# Tuning a minibinder against ABHD11

The surface this binder covers is largely hydrophobic: an exposed β-strand edge with helices on either side. It belongs to the sn-1-specific diacylglycerol lipase ABHD11 from *Trichonephila inaurata madagascariensis*, and the sequence used here may be just one domain of that protein.

Target sequence: MIILWIANISFSQLFFAPMKLAYKVFEPVNGSNTRLSPLIFLHGIALSKEYWGNIPQIIANNTGRKAYVPDTRNHGESFWSEEFNDQLLMEDLFCFMDDIKAPKAVLIGHSMGGFIACKATLTAVRNS

Starting minibinder, 64 residues: MIDQILAYLDNIDENDDFLAIFLPSDYDDSLSDKENLKKNYPGFSDDDYDILAKIQSKAPFQKI

In silico complex, binder last:
């Protein structure tokens, strides 16, 4: 019993580790207001972090909010996996938020990115 | 797009938890926010769409 418990925890943690995402950071030109939640821009299917162009910098400058622009799995410079579904896309986002130390964020989602934002927002609201 | 995002961010406070701005690819200004969400993001429950529409109401859709 104890051996199976230890082995199961080890394998579970290795198999369920979310994908680390490639990303770009846009800092406000006049400095970030650390009291404000950061922005996370989520691109649509078949796109990448480059979809947003200069929009994240403009928004960051006007709001004082730091902006993060990741590539979701199987897009841009992020890693590729045969495992691709909406649950995994949301889990990658939550892990990304942990990696950047952002317990709160404003999600800005286009197309598929909007669907990820819907799912993440509903999950956060219902678990609070 | 930029104006919609800025308007939304002006209407929230710094203590709001998870917040989202949904940029649907196929917005129809003849439909409500809830109807636009259902059209663009199918597969949620009716209660889910009520929650999402309430979040979106802080920055109503604007034509891009």
């Amino acid at each position: 019993m104890i051996i199976l418990w230890i082995a199961n925890i080890s394998f579970s943690q290795l198999f369920f580790a979310p994908m680390k995402l490639a990303y770009k950071v846009f800092e406000p030109v006049n400095g970030s207001n650390t009291r404000l939640s950061p922005l996370i821009f989520l691109h649509g299917i078949a796109l990448s972090k480059e979809y947003w162009g200069n929009i994240p910098q403009i928004i960051a400058n006007n709001t004082g909010r730091k902006a993060y622009v990741p590539d979701t799995r199987n897009h841009g410079e992020s890693f590729w996996s045969e495992e691709f579904n909406d649950q995994l896309l949301m889990e990658d986002l939550f892990c990304f938020m942990d990696d950047i130390k952002a317990p709160k964020a404003v999600l800005i989602g286009h197309s598929m990115g909007g669907f990820i934002a819907c799912k993440a927002t509903l999950t956060a609201v219902r678990n609070s | 797009m930029i104006d919609q995002i800025l308007a939304y961010l002006d209407n929230i406070d710094e203590n709001d938890d998870f917040l989202a701005i949904f940029l649907p690819s196929d917005y129809d200004d003849s439909l409500s926010d809830k109807e636009n969400l259902k059209k663009n993001y199918p597969g949620f429950s009716d209660d889910d769409y009520d929650i999402l529409a309430k979040i979106q109401s802080k920055a109503p859709f604007q034509k891009i």

The binder pairs a short strand with target L107 and G109. Its first helix lies across target I55, I58 and I59, while a loop and its third helix cover target C118 and L122.

Every structure and outcome here comes from computation, not from measurement. Each candidate mutates the current lead, meaning the best design so far, and all mutations are in the binder.

## Candidate 1: L19F

Binder L19, in the strand, rests on target V106 and makes a backbone hydrogen bond with target L107. Does L19F give the target a stronger predicted partner than the starting design?

Result: No, an equivalent one. F19 leans on target L107 but loses the hydrogen bond and the V106 contact, which may amount to an even trade. The starting design remains the current lead.

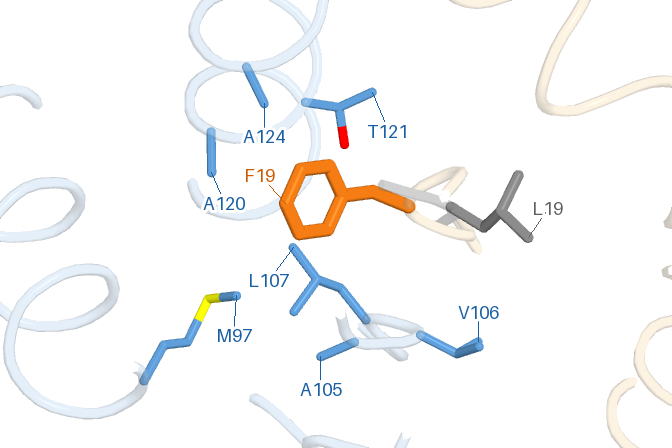
L19F near target V106 and L107, with the old side chain in gray, the new one in orange and target residues in blue. Only one of the repeated predictions is pictured each time, with dashes for its possible hydrogen bonds; only those that persist from model to model count as bonds in the text.

## Candidate 2: L9F/L19F

L19F returns alongside a mutation of binder L9, which sits in the first helix against target L39, T63, R65 and V106. Is L9F/L19F predicted to bind more poorly than the current lead?

Result: No, predicted binding is comparable, and the lead stays. F9 touches the same four residues, suggesting room for a ring, though binder I2 loses target I59. F19 now keeps the leucine's contacts and adds a backbone hydrogen bond to target A105.

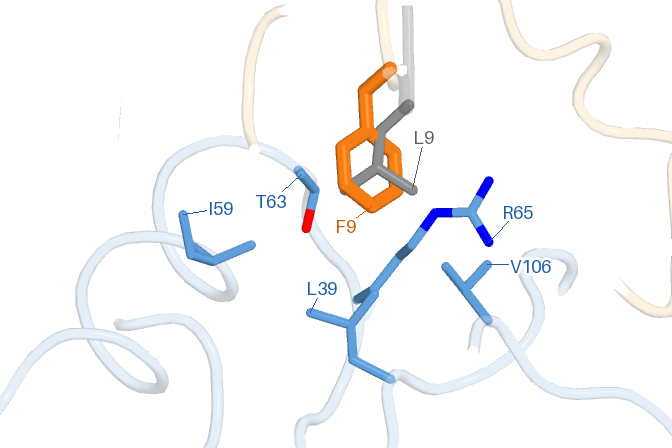
L9F among target L39, I59, T63, R65 and V106.

## Candidate 3: I2L

Binder I2, early in the first helix, touches target I55, I58 and I59. Is predicted binding enhanced by I2L?

Result: No, it is essentially unaltered, so I2 stays. Leucine keeps target I58 and I59 but misses I55, and binder F18 leaves target F94 and M97. Those lost contacts appear dispensable.

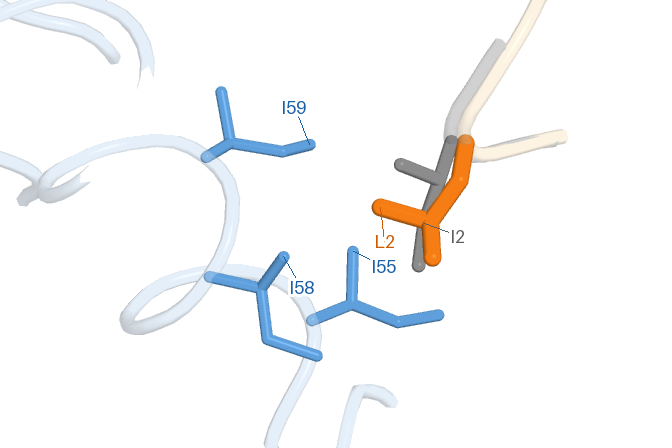
I2L beside target I55, I58 and I59.

## Candidate 4: F18Y/L52W

Binder F18, in the loop before the strand, contacts target F94, M97, L107 and A124. Binder L52, in the third helix, meets target C118 and L122. Does F18Y/L52W make a stronger predicted partner?

Result: No, a far weaker one, and it is dropped. The binder cannot be placed with confidence, so its new contacts are unknown. Tryptophan may be too bulky, or the tyrosine hydroxyl may be unwelcome among nonpolar neighbors.

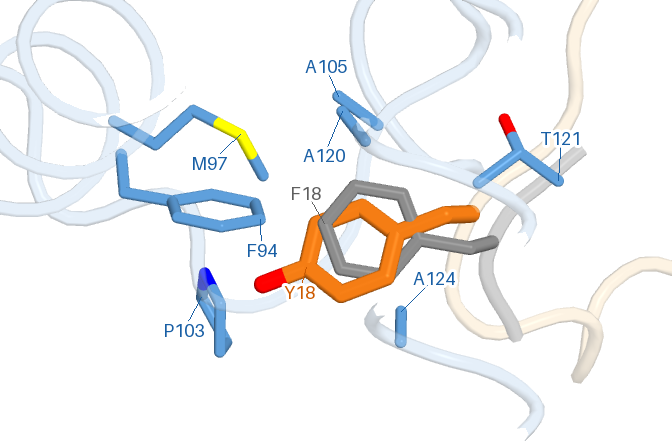
F18Y near target F94, M97 and A124.

## Candidate 5: I21L

Binder I21, in mid-strand, touches target V106 and I108, and its backbone bonds to target L107 and G109. Is it true that I21L weakens predicted binding?

Result: No, it is predicted to bind more strongly and becomes the current lead. L21 keeps the backbone bonds but gives up both side-chain contacts. Elsewhere, binder E14 gains hydrogen bonds to target S37 and a salt bridge to target R65. Binder D17 loses its salt bridge to target K104, and binder F18 leaves target F94 and M97. The benefit may come from this resettling of the loop.

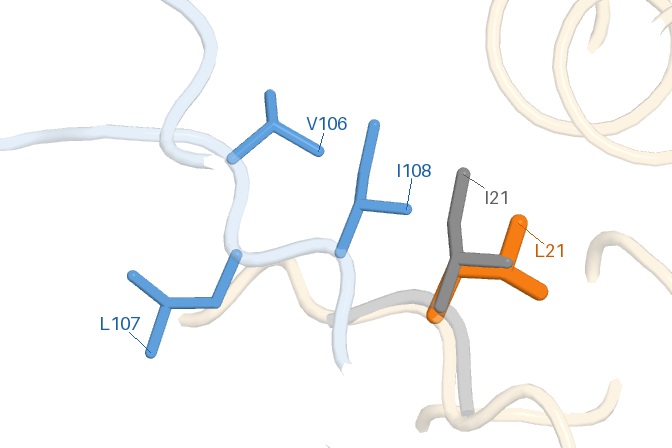
I21L beside target V106, L107 and I108.

## Candidate 6: E14I/L52Y

Binder E14 now ties its loop to target L36, S37, R65 and K104, while binder L52 touches target C118, T121 and L122. Does E14I/L52Y enhance predicted binding?

Result: No, it is greatly diminished, and the lead holds. No reliable binding arrangement emerges. Isoleucine cannot make glutamate's polar side-chain bonds, and a large aromatic may crowd position 52, so either mutation could be responsible.

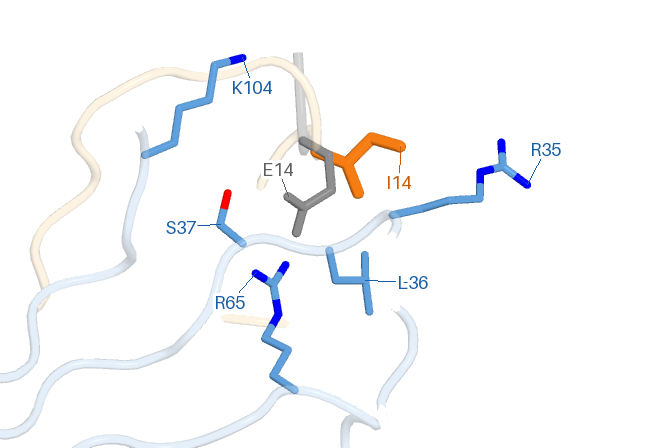
E14I near target R35, L36, S37, R65 and K104.

## Candidate 7: D48L

Binder D48, in the third helix, lies against target L122 and forms a salt bridge with target R126. Does D48L give the target a stronger predicted partner?

Result: No, a much weaker one, so D48 stays. Leucine still touches target L122, but the salt bridge disappears and binder L52 loses target T121. The charge pair likely matters more here than extra hydrophobic surface.

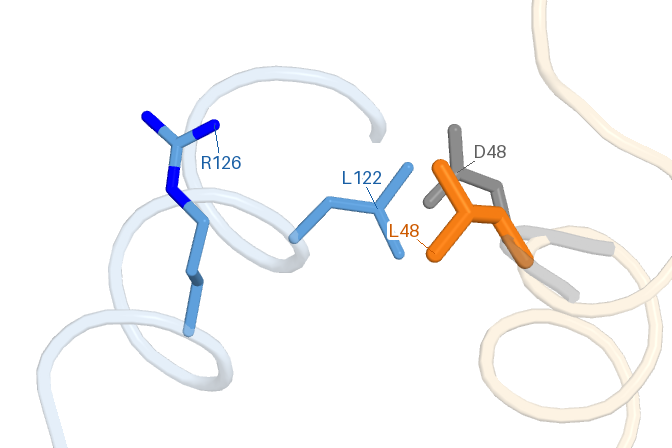
D48L beside target L122 and R126.

## Candidate 8: F44Y

Binder F44 reaches from a loop to target F115, C118, K119 and L122. Is F44Y expected to bind more poorly than the current lead?

Result: No, predicted binding is comparable, and F44 is retained. Tyrosine holds target C118 and L122 while losing F115 and K119, suggesting that this smaller footprint is enough.

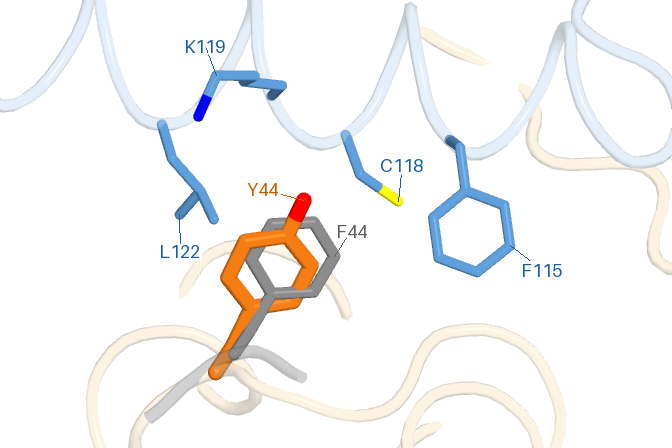
F44Y near target F115, C118, K119 and L122.

## Candidate 9: L19N/P24F

Binder L19 touches target V106 and bonds to the backbone of target L107. Binder P24, in the loop after the strand, has no lasting target contact. Is predicted binding enhanced by L19N/P24F?

Result: Yes, it is enhanced, and both mutations join I21L in the current lead. N19 keeps the leucine's contacts, and F24 also makes no consistent contact. Neighboring binder L23 gains packing against target G109 and H110, while binder F44 loses target K119. Removing the rigid proline may let L23 settle closer, but neither mutation is tested alone.

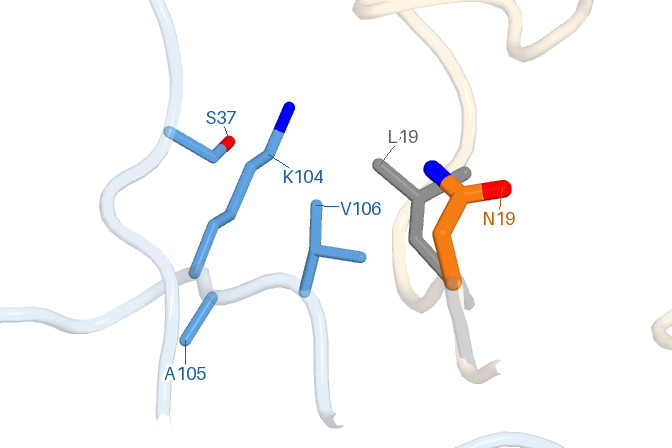
L19N near target S37, K104, A105 and V106.

## Candidate 10: N15D/D33T

Binder N15, in a loop, only grazes target K104, and binder D33, in the second helix, has no regular contact with the target. Does N15D/D33T make a stronger predicted partner?

Result: Yes, a stronger one, which becomes the current lead. The contacts are unchanged and do not explain the gain. Attraction between D15 and the positive target K104 is plausible, but T33 could also contribute.

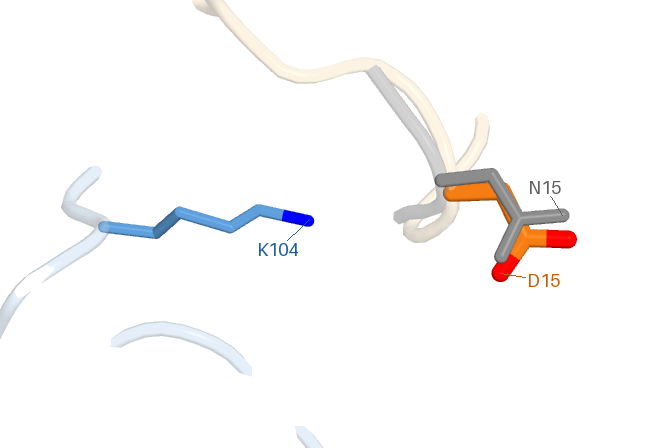
N15D near target K104.

## Candidate 11: E14D

Binder E14 touches target L36, hydrogen bonds to target S37 and K104, and pairs its charge with target R65. Does shortening it with E14D weaken predicted binding?

Result: No, it is comparable, and the lead is unchanged. Aspartate reproduces all those interactions, although binder D16 loses its backbone hydrogen bond to target K104. Either acidic side chain seems to serve.

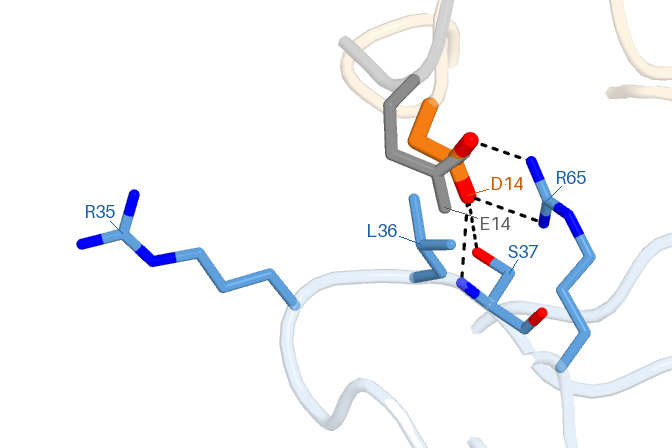
E14D beside target R35, L36, S37 and R65.

## Candidate 12: L9M/L23F

Binder L9 contacts target L39, R65 and V106. Binder L23, just past the strand, nestles among target W52, I108, G109 and H110. Does L9M/L23F enhance predicted binding?

Result: No, it is diminished, and neither mutation is kept. M9 adds target T63, while F23 loses target H110. Binder M1 gains target I55, but binder I2 and Y41 lose target I59 and S111, respectively. The ring may fit position 23 less well, though methionine could share the blame.

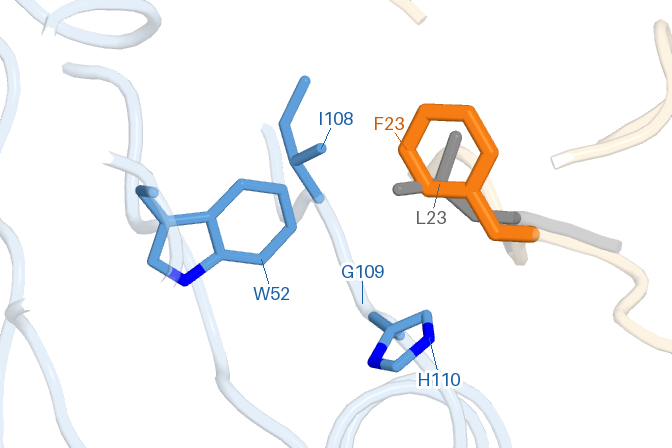
L23F among target W52, I108, G109 and H110.

## Candidate 13: L9E

This mutation puts a charge where binder L9 meets target L39, R65 and V106. Does L9E give the target a stronger predicted partner?

Result: No, a weaker one, so L9 stays. Glutamate finds no stable contact, even with target R65 nearby. The first helix's contacts shift, with binder I2 losing target I58 and I59. This patch probably needs a nonpolar side chain, since leucine, phenylalanine and methionine all engage it.

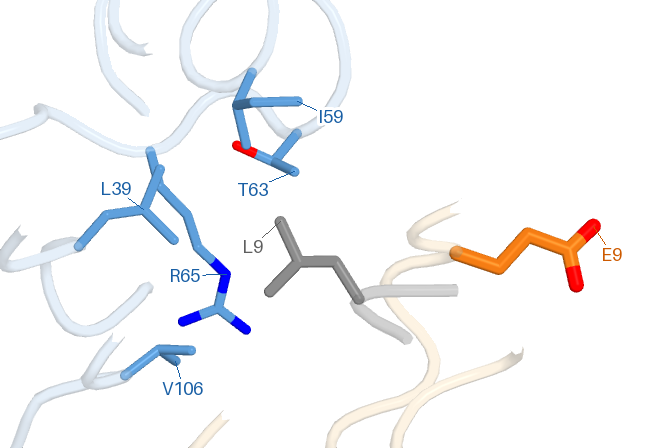
L9E near target L39, I59, T63, R65 and V106.

## Candidate 14: Y8Q

Binder Y8, in the first helix, rests on target V106. Is Y8Q predicted to bind more poorly than the current lead?

Result: Yes, far more poorly, and it is discarded. Glutamine loses the contact, and binder N19, A20 and F22 lose their packing on target V106, L107 and T121, respectively. Binder L21 gains target V106 and I108, apparently without compensating. The tyrosine ring may help seat the strand.

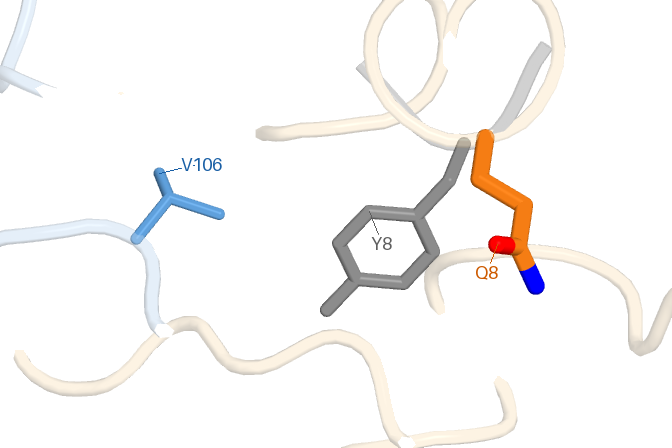
Y8Q beside target V106.

## Candidate 15: L21H/I55L

Binder L21 bonds through its backbone to target L107 and G109, and binder I55, in the third helix, touches target T121. Is predicted binding enhanced by L21H/I55L?

Result: No, it is sharply diminished, and the lead stands. Both new residues keep those contacts, but binder A20, F22 and L23 lose target L107, T121 and I108, respectively. A polar histidine may unsettle the strand, although I55L cannot be ruled out.

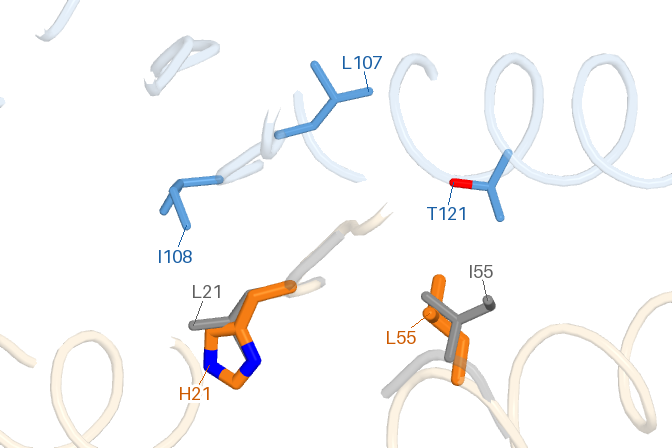
L21H/I55L with target L107, I108 and T121.

## Candidate 16: D15E/Y41K

Binder D15 brushes target K104, while binder Y41, in a loop, covers target S111, G114, F115 and C118. Does D15E/Y41K make a stronger predicted partner?

Result: No, a far weaker one, and it is set aside. E15 makes the same marginal contact, but K41 reaches only target G114 and F115. Binder F22 and L23 also lose target T121 and H110, respectively. Trading a broad ring for a flexible, charged chain is the likelier cause, though it is not isolated.

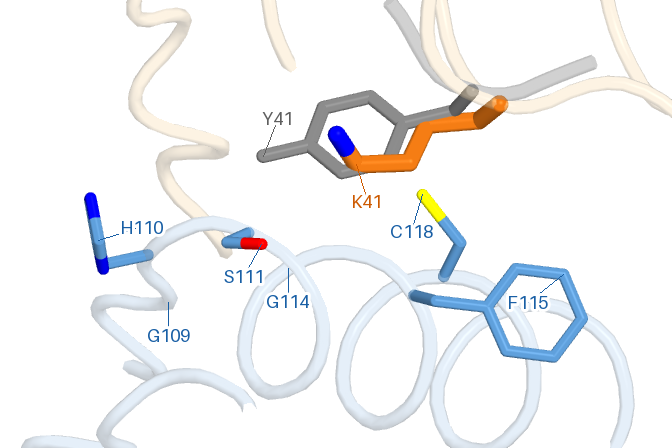
Y41K near target S111, G114, F115 and C118.

## Candidate 17: L6H/D16G

Binder L6, in the first helix, touches target I59 and N62. In the following loop, binder D16 bonds through its backbone to target K104. Is L6H/D16G expected to bind more poorly?

Result: No, predicted binding is comparable, and the lead stays. H6 keeps both contacts and adds a hydrogen bond to target N62, suggesting that this spot tolerates polarity. G16 preserves the backbone bond, which needs no side chain, and binder I51 gains target R126.

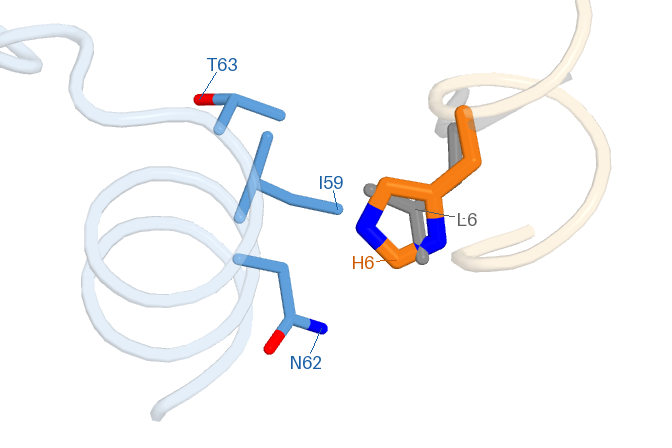
L6H beside target I59, N62 and T63.

## Candidate 18: L21A/F22L

Binder L21 pairs with target L107 and G109, and its strand neighbor F22 contacts target A117, C118 and T121. Does L21A/F22L enhance predicted binding?

Result: No, it is greatly diminished, and neither mutation is kept. A21 retains the backbone bonds, while L22 touches only target G114 and C118. Binder A20 and L23 lose target L107 and I108, respectively. The smaller side chains probably leave the region underfilled, though their effects cannot be separated.

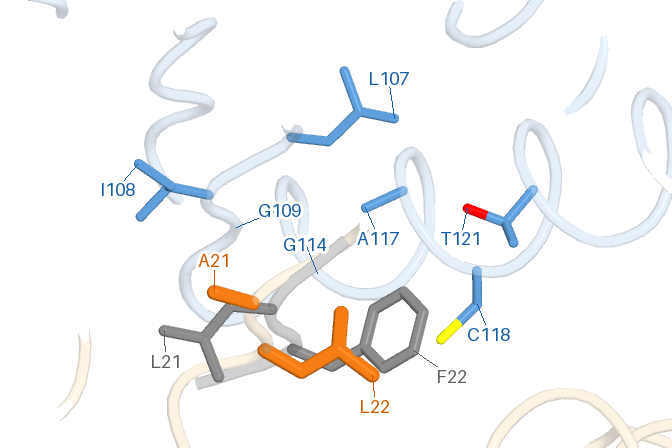
L21A/F22L with target L107, I108, G109, A117, C118 and T121.

## The final design

The best design is candidate 10, which carries N15D/L19N/I21L/P24F/D33T. It is predicted to bind far better than the starting design, and its interface is modelled with confidence.

Final sequence: MIDQILAYLDNIDEDDDFNALFLFSDYDDSLSTKENLKKNYPGFSDDDYDILAKIQSKAPFQKI

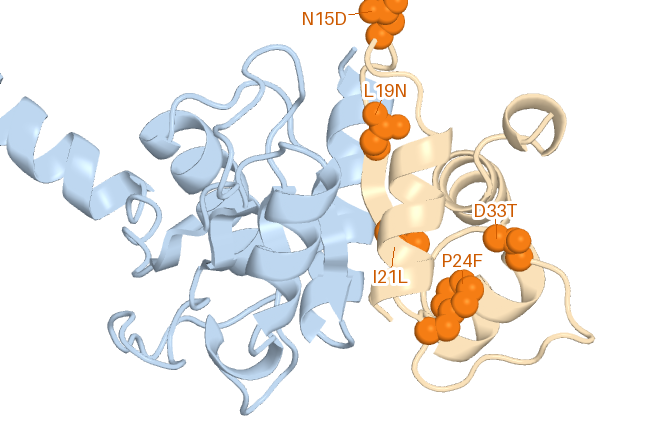
The final complex, with the target in pale blue, the binder in pale orange and side chains that differ from the start as orange spheres.

## What this target wants from a binder

The predictions favor a strand paired with target L107 and G109, furnished with the substantial hydrophobic side chains of binder L21, F22 and L23. Backbone pairing alone seems insufficient, since it survives in poorly performing double mutants with histidine or alanine at position 21. Position 19 is permissive, accepting leucine, phenylalanine or asparagine.

In the binder's first helix, they favor tyrosine over glutamine at 8 and a nonpolar residue over an acid at 9, with more latitude at 2 and 6. In the next loop, either glutamate or aspartate at 14 can engage target S37 and R65.

Against the target helix running from G114 to R126, they favor aromatic rings at binder positions 41 and 44, leucine at 52, and an acid at 48 to pair with target R126. Avoid removing that salt bridge. Lysine at 41 and large aromatics at 52 also look risky, although that evidence comes only from paired mutations.